# Fitting a nanobody to an archaeal TATA-box-binding protein

The site on this TATA-box-binding protein from Thermoplasmata poses a mixed chemical problem. Its β-strands expose valine, leucine and phenylalanine side chains among polar and charged ones, so a binder has to cover greasy surface without stranding groups that need water or a hydrogen-bond partner. Every structure and binding outcome here is a prediction computed from a modeled interface, and none is measured.

Target sequence: MVDVVVENIVVSAQVADEIDLDKLSKELPEAQYNPDLFPGLTIRSVSPRAAVILFSNGKAVCTGAKNIGDARDAVKKVCGMLGSKGFAVNKNPRVTVQNMVVSTNLKRDIDLGSIADSLKTKVEYEPERFPGLVYRTESDVVLLVFNSGRVVGTGGKSKKEMEMALKGLMEEISSIGVIEK

Starting nanobody: DVQLVESGGGLVQPGGSLRLSCAASGRTLVTLLEGWFRQAPGKAREFVVAIIGGVKTKDAVSLEGRFTISRDNAKNTVYLQINSLRPEDTAVYYCASFGYDLLDLDDLPFSKLYWGQGTLVTVSS

Predicted structure:
Amino acid sequence: MVDVVVENIVVSAQVADEIDLDKLSKELPEAQYNPDLFPGLTIRSVSPRAAVILFSNGKAVCTGAKNIGDARDAVKKVCGMLGSKGFAVNKNPRVTVQNMVVSTNLKRDIDLGSIADSLKTKVEYEPERFPGLVYRTESDVVLLVFNSGRVVGTGGKSKKEMEMALKGLMEEISSIGVIEK
Amino acid sequence: DVQLVESGGGLVQPGGSLRLSCAASGRTLVTLLEGWFRQAPGKAREFVVAIIGGVKTKDAVSLEGRFTISRDNAKNTVYLQINSLRPEDTAVYYCASFGYDLLDLDDLPFSKLYWGQGTLVTVSS
Repeated sequence: MVDVVVENIVVSAQVADEIDLDKLSKELPEAQYNPDLFPGLTIRSVSPRAAVILFSNGKAVCTGAKNIGDARDAVKKVCGMLGSKGFAVNKNPRVTVQNMVVSTNLKRDIDLGSIADSLKTKVEYEPERFPGLVYRTESDVVLLVFNSGRVVGTGGKSKKEMEMALKGLMEEISSIGVIEK
Repeated sequence: DVQLVESGGGLVQPGGSLRLSCAASGRTLVTLLEGWFRQAPGKAREFVVAIIGGVKTKDAVSLEGRFTISRDNAKNTVYLQINSLRPEDTAVYYCASFGYDLLDLDDLPFSKLYWGQGTLVTVSS
């Protein structure tokens, strides 16, 4: 049984029908807004630790939180701030998980070369360019496997989805017999 | 390393259409926004259209309705469809990706803005 750690959650929410980002940037000098370089206005938070990016169509994207509660709290705080400045906002927007990054450790050394030889087109392994092995699942989930046993995964929308992908990887690796005791 | 490569630029007549492609290479990039900018001769670079937060194209932000964006996840490629082309659409078109590296998870805004080299679109009779 491996312990899966959530490293990042990306969520989105429709916080308004539209947002005048030029007006907001003038009223919120701590925000990062340079529309020539990036169409979003970024508000960074320390508690909870996150970045909320606002777009003119009223969409918000939140990244940097390590749990859904913190991501929701960051979005809610931005909605409250927008409301206090007179913007028409949805005070309780639906928050949707868009992506999740997890990590785990298989707690043993992994022979990546043997996995690549056995799984062939199911994996990408070019150690001169990238030290990890790229394992693509049948879903949108991608797992990066390192010889130390560290695995970094992304592409899922729930911890359970990521855990299922990791279980599948472990079953395939075990069937090859590349794990040393 | 992340590389973005645009293609599909060229000479077109006014009223025509063109589809630009942006192929991303890189094993560890997770994108928060993918989109297109353009720079006309003698002007500042300007935003055209983007897909926000990895969501489907219906949540795109666009300069105007003649520009639409789509994504082919299997090819890791983003497309810009430009319709009803006008001479003022003449510009170098750049794809951009705003995201983070899976191997650098320690920093709370660990986002970076990645740019392609650009592809030239010329609209002339």

Numbering runs sequentially along each chain rather than by an antibody scheme. Replacements are always in the binder, and each candidate is compared with its parent, the best design so far. The first parent is the starting nanobody, which has no reliable docked position.

## Tyrosine in place of Arg27, valine of Leu33, serine of Gly53 and lysine of Leu105

These replacements span all three CDR loops, and none of the old residues has an assignable contact. The variant is predicted to bind about as tightly as the parent and is not kept. In its model, Tyr27 hydrogen-bonds to target Glu124 and lies against Phe130 and Val134, while Val33 meets target Phe38 and Phe55. Ser53 only grazes the target, and Lys105 finds no steady partner.

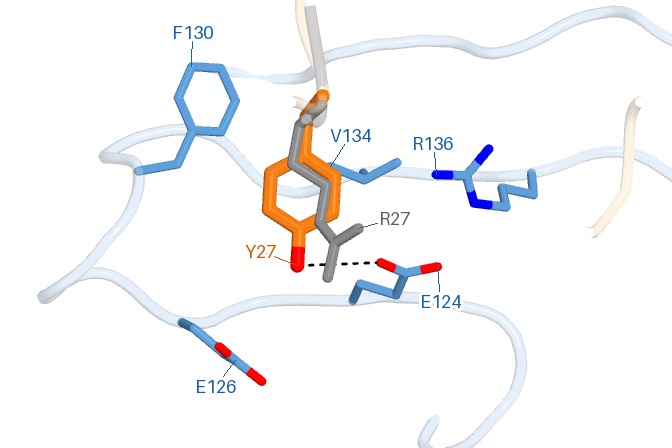
Tyrosine in place of Arg27 near target Glu124, Phe130 and Val134, with the old side chain gray, the new one orange and target residues blue. Only one of the repeated predictions is pictured each time, with dashes for its possible hydrogen bonds; the text goes by what most predictions agree on, which may be fewer bonds.

## Lysine in place of Leu105

This candidate tests the CDR3 lysine alone, replacing a leucine with no known partner. The complex is expected to be less stable. Neither version docks reliably, so contacts cannot explain the difference.

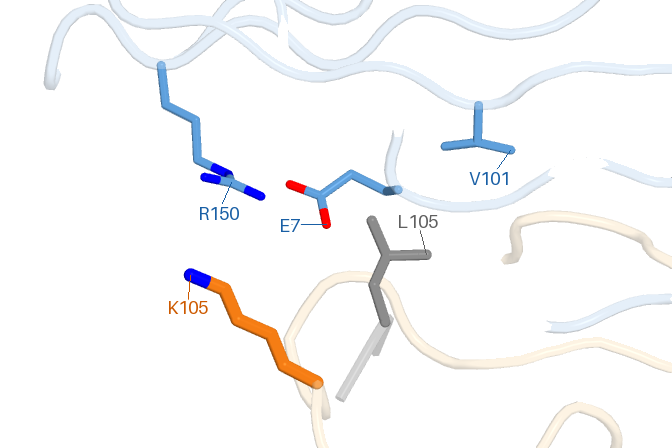
Lysine in place of Leu105, with target Glu7, Val101 and Arg150.

## Phenylalanine in place of Thr28 and tyrosine of Phe98

CDR1 gains a ring and CDR3 a hydroxyl, again at positions without established contacts. Predicted affinity worsens. The binding mode stays uncertain, and the two effects cannot be separated.

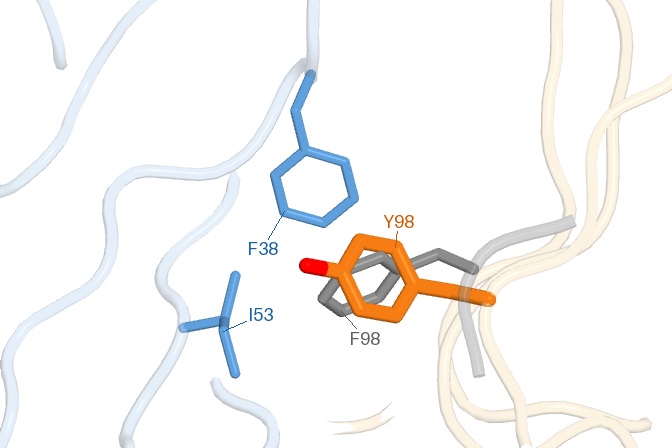
Tyrosine in place of Phe98, with target Phe38 and Ile53.

## Methionine in place of Leu108

A flexible chain replaces a branched one in CDR3, where the parent's contacts are undefined. The computed effect on binding is unfavorable. There is still no dependable model to show why.

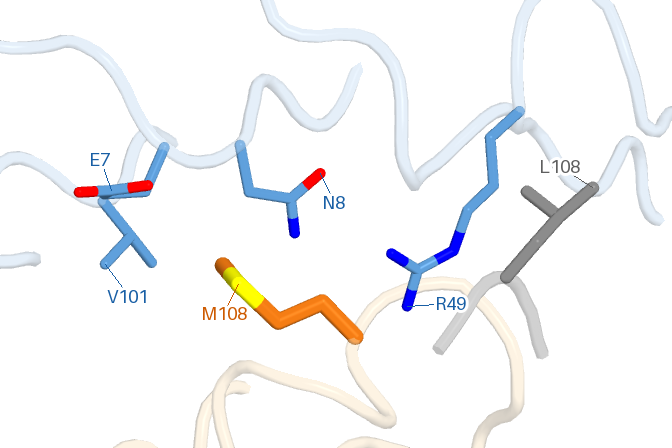
Methionine in place of Leu108 near target Glu7, Asn8 and Arg49, with the old binder superimposed on the new pose.

## Isoleucine in place of Gly53 and glutamate of Val55

Both positions lie in CDR2, and neither has a defined partner yet. The models indicate a large improvement, and this candidate becomes the parent.

The nanobody now docks convincingly. Ile53 rests on target Val10, Val61 and Gln98, while Glu55 hydrogen-bonds to target Asn57 and lies along Lys59. Isoleucine probably buries strand surface that glycine cannot, with glutamate suiting the polar border, though their shares of the gain are unknown.

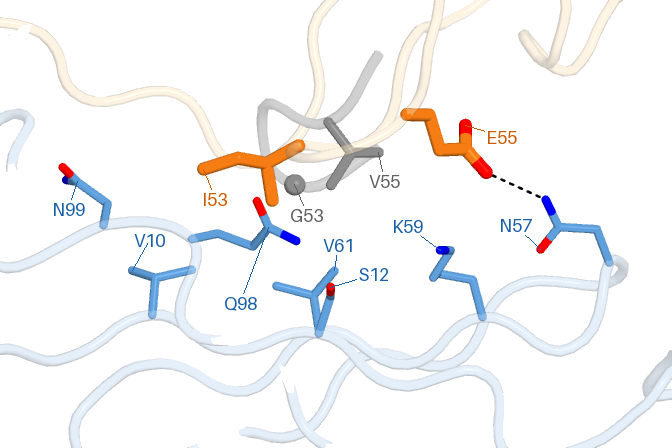
Isoleucine in place of Gly53 and glutamate of Val55, with target Val10, Asn57, Lys59, Val61 and Gln98.

## Leucine in place of Ile52, aspartate of Phe98, serine of Leu102 and methionine of Leu108

In the parent, Ile52 touches target Phe55 and Lys59, and Phe98 touches target Phe38 and Ile53. Leu102 covers target Val101, Leu144, Val152 and Thr154, and Leu108 meets target Glu7 and Asn8.

The predicted outcome is a large loss, and reliable docking disappears. Putting small polar groups at two hydrophobic contacts is a plausible cause, but no replacement is isolated.

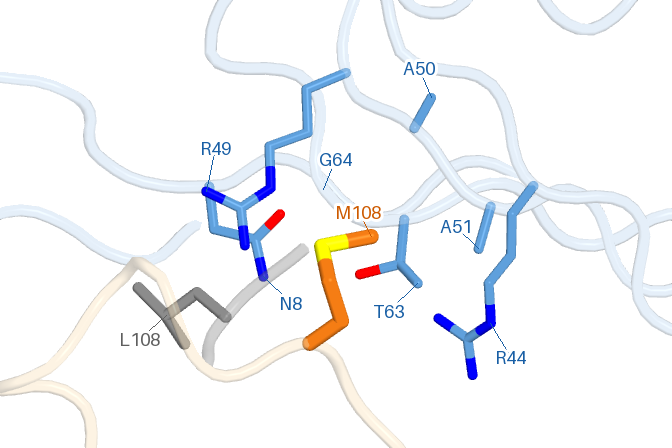
Methionine in place of Leu108, with target Asn8, Arg44 and Arg49.

## Proline in place of Ile53 and valine of Glu55

Ile53 covers target Val10 and Val61, and Glu55 bonds to target Asn57. This variant is predicted to bind far less tightly, and it has no settled position. Proline constrains the backbone and has less reach, while valine cannot make the side-chain hydrogen bond, so either could undo the CDR2 fit.

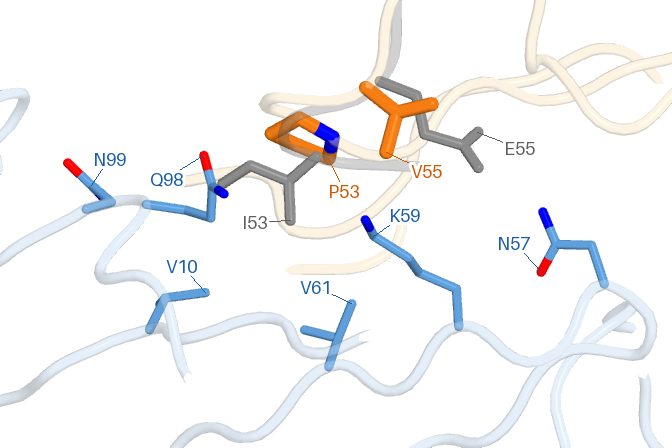
Proline in place of Ile53 and valine of Glu55, with target Val10, Asn57, Lys59 and Val61.

## Tyrosine in place of Phe98

Phe98 sits against target Phe38 and Ile53. With tyrosine, the complex is expected to be about as stable as before, and the parent stands. The new ring keeps both partners, although binder Leu113 and Trp115 lose touch with target Leu37. In this parent, the hydroxyl seems tolerated without adding anything.

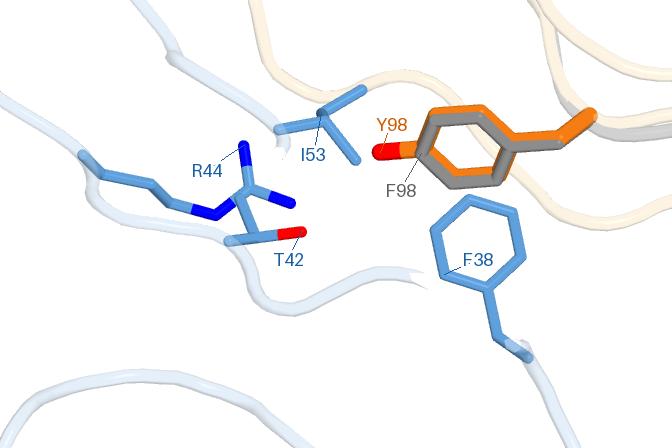
Tyrosine in place of Phe98, with target Phe38, Thr42, Arg44 and Ile53.

## Leucine in place of Ile52 and glycine of Ile53

Together, these isoleucines contact target Phe55, Lys59, Val10, Val61 and Gln98. Predicted affinity falls sharply, and the docking becomes unreliable. Glu55 is still present, so it does not suffice to hold this variant in place. Removing the side chain at 53 likely matters, although Leu52 may contribute.

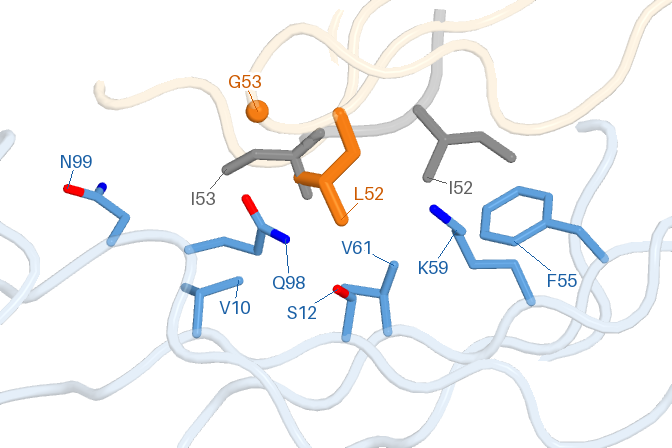
Leucine in place of Ile52 and glycine of Ile53, with target Val10, Phe55, Lys59 and Val61.

## Tyrosine in place of Arg27 and proline of Leu33

In CDR1, Arg27 forms a salt bridge with target Glu124 and touches Val134, though it lies near the like-charged Arg136. Leu33 contacts target Phe38, Pro39 and Phe55.

The computed effect is strongly unfavorable. Tyr27 only brushes target Glu124 and Arg136, and Pro33 keeps the two rings but loses target Pro39. The missing salt bridge, thinner packing or a strained loop could each be responsible.

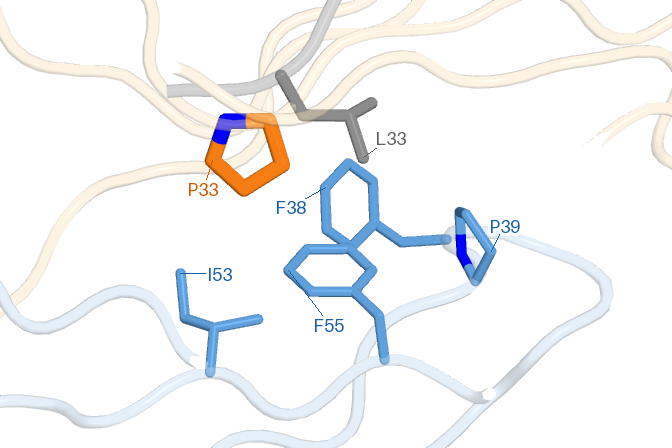
Proline in place of Leu33, with target Phe38, Pro39 and Phe55.

## Isoleucine in place of Leu102

Leu102 occupies the patch formed by target Val101, Leu144, Val152 and Thr154. Its isomer gives a predicted improvement and becomes the parent.

Ile102 keeps all of those partners. Binder Leu103 gains target Val152, while binder Trp115 loses target Leu37. Since size and polarity barely change, the benefit probably comes from shape, with branching nearer the backbone seating this part of CDR3 better.

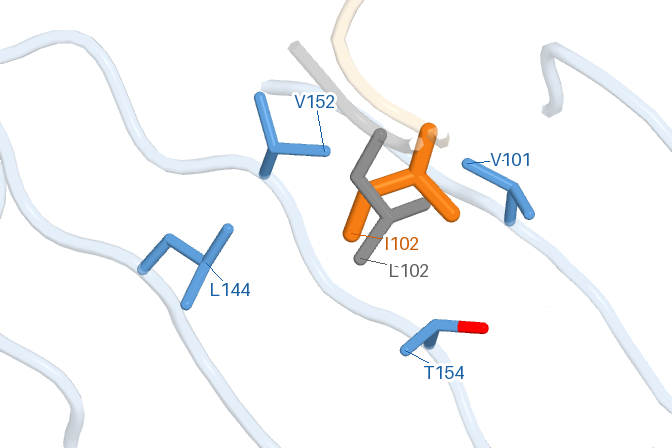
Isoleucine in place of Leu102, with target Val101, Leu144, Val152 and Thr154.

## Leucine in place of Ile53, glycine of Glu55, glycine of Pro109 and leucine of Phe110

Ile53 and Glu55 make the CDR2 contacts described above. In CDR3, Pro109 lies on target Arg49, Ala50 and Ala51, and Phe110 on target Arg44. The modeled result is a large loss.

Leu53 no longer reaches target Val61, Gly55 lacks the hydrogen bond, Gly109 has no steady contact, and Leu110 only skims the surface. Binder Arg27 and Phe37 pick up contacts elsewhere, apparently too little to offset the thinning of both loops.

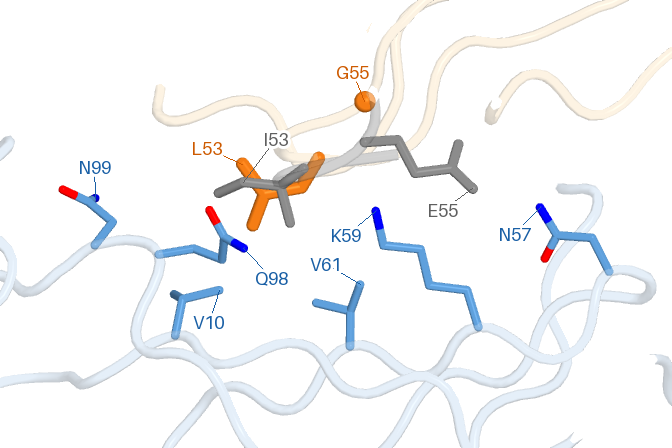
Leucine in place of Ile53 and glycine of Glu55, with target Val10, Asn57, Lys59 and Val61.

## Aspartate in place of Glu34

Glu34 in CDR1 has no persistent target contact. The variant is predicted to bind about as tightly as the parent, which is retained. Asp34 also has no steady partner, so shortening the acid probably goes unnoticed at the interface.

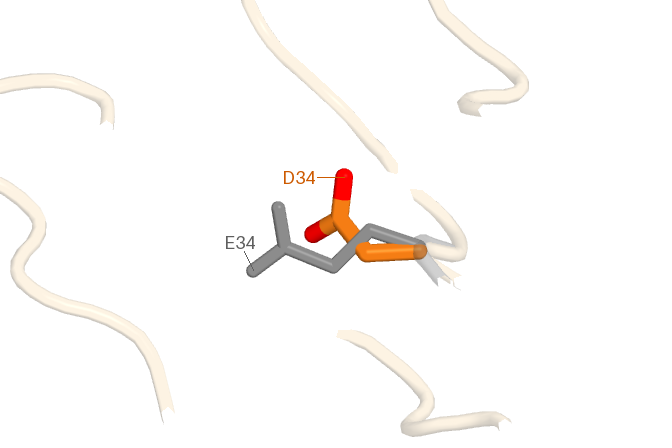
Aspartate in place of Glu34, with no target residue near enough to draw.

## Phenylalanine in place of Gly54, glutamine of Glu55, valine of Ile102 and isoleucine of Leu108

Gly54 grazes target Gln98, Glu55 bonds to target Asn57, and Ile102 covers its hydrophobic patch. Leu108 touches target Asn8 and makes a backbone hydrogen bond to Arg49. The complex is expected to be much less stable.

Phe54 reaches target Val10, Gln98 and Asn99, and Gln55 bonds instead to target Ser12 and Lys59. However, binder Ile53 loses target Val10 and Val61, and binder Leu32 loses target Thr63, suggesting that the new ring crowds them out. Val102 also gives up target Leu144, and Ile108 lacks the backbone bond. The new contacts seem to cost more than they supply.

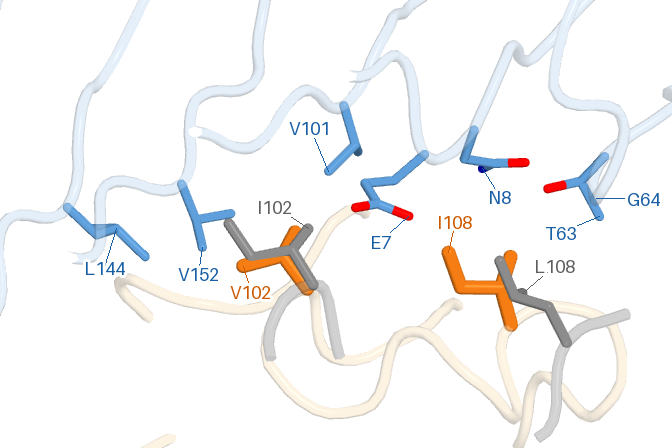
Valine in place of Ile102 and isoleucine of Leu108, with target Asn8, Val101, Leu144 and Val152.

## Isoleucine in place of Thr28, aspartate of Glu34, aspartate of Leu108 and threonine of Ser111

Thr28 touches target Phe130, Leu108 meets target Asn8 and Arg49, Ser111 grazes target Thr63, and Glu34 has no steady partner. Predicted affinity improves, and all four replacements are kept.

Ile28 lies on target Val142 and Leu144. Binder Arg27 shifts onto target Phe130, away from Val134 and the like-charged Arg136, while binder Val30 and Leu105 gain target Thr154 and Asn8, respectively. Neither aspartate holds a contact, and Thr111 makes only glancing ones. Better hydrophobic coverage by CDR1 is a plausible explanation, but only Asp34 has been tested alone, with a neutral prediction.

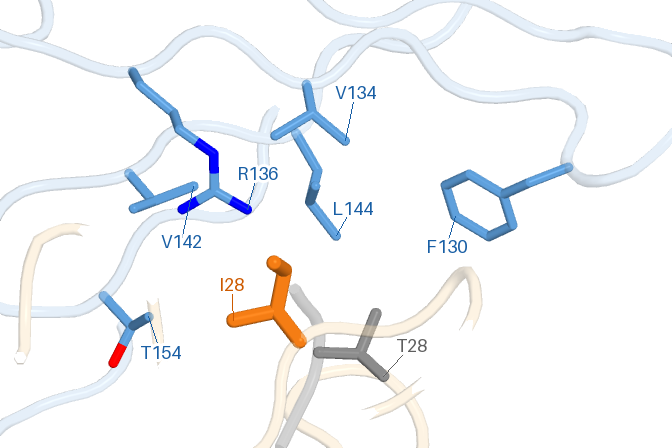
Isoleucine in place of Thr28, with target Phe130, Val142 and Leu144.

## The resulting design

The best design carries Ile28, Asp34, Ile53, Glu55, Ile102, Asp108 and Thr111. It is predicted to bind far better than the starting nanobody, with a confidently modeled interface.

Final sequence: DVQLVESGGGLVQPGGSLRLSCAASGRILVTLLDGWFRQAPGKAREFVVAIIIGEKTKDAVSLEGRFTISRDNAKNTVYLQINSLRPEDTAVYYCASFGYDILDLDDDPFTKLYWGQGTLVTVSS

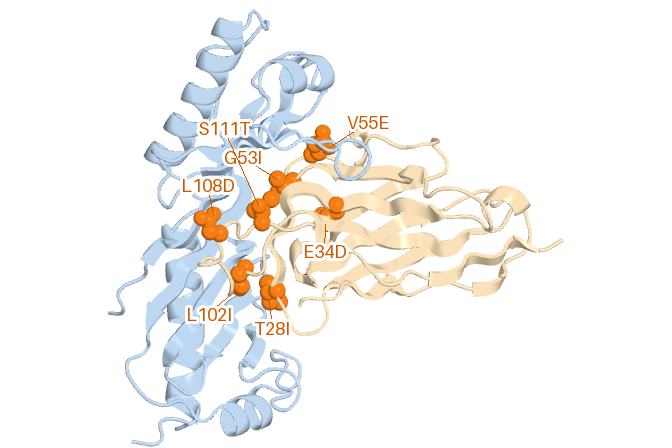
The final complex, with the target pale blue, the binder pale orange and side chains that differ from the start as orange spheres.

## What this target wants from a binder

The predictions favor branched hydrophobic side chains across the exposed strands. Binder Ile53 and Leu32 cover target Val10 and Val61, while binder Ile28, Ile102 and Leu103 cover the region around target Leu144. At position 102, isoleucine is preferred to leucine. Binder Leu33, Ile52 and Phe98 engage the patch around target Phe38 and Phe55, and either phenylalanine or tyrosine serves at 98 once the binder is docked.

The borders suit hydrogen-bonding groups, such as binder Glu55 with target Asn57 and binder Tyr100 with target Asn8. Position 34 accepts either acid.

The models discourage shrinking the side chains at 53 and 102, putting polar groups on the hydrophobic patches, adding bulk at 54, placing proline at 33 or 53, and stripping the contacts at 55, 109 and 110. These cautions come from combined replacements, so each is an inference about its own position.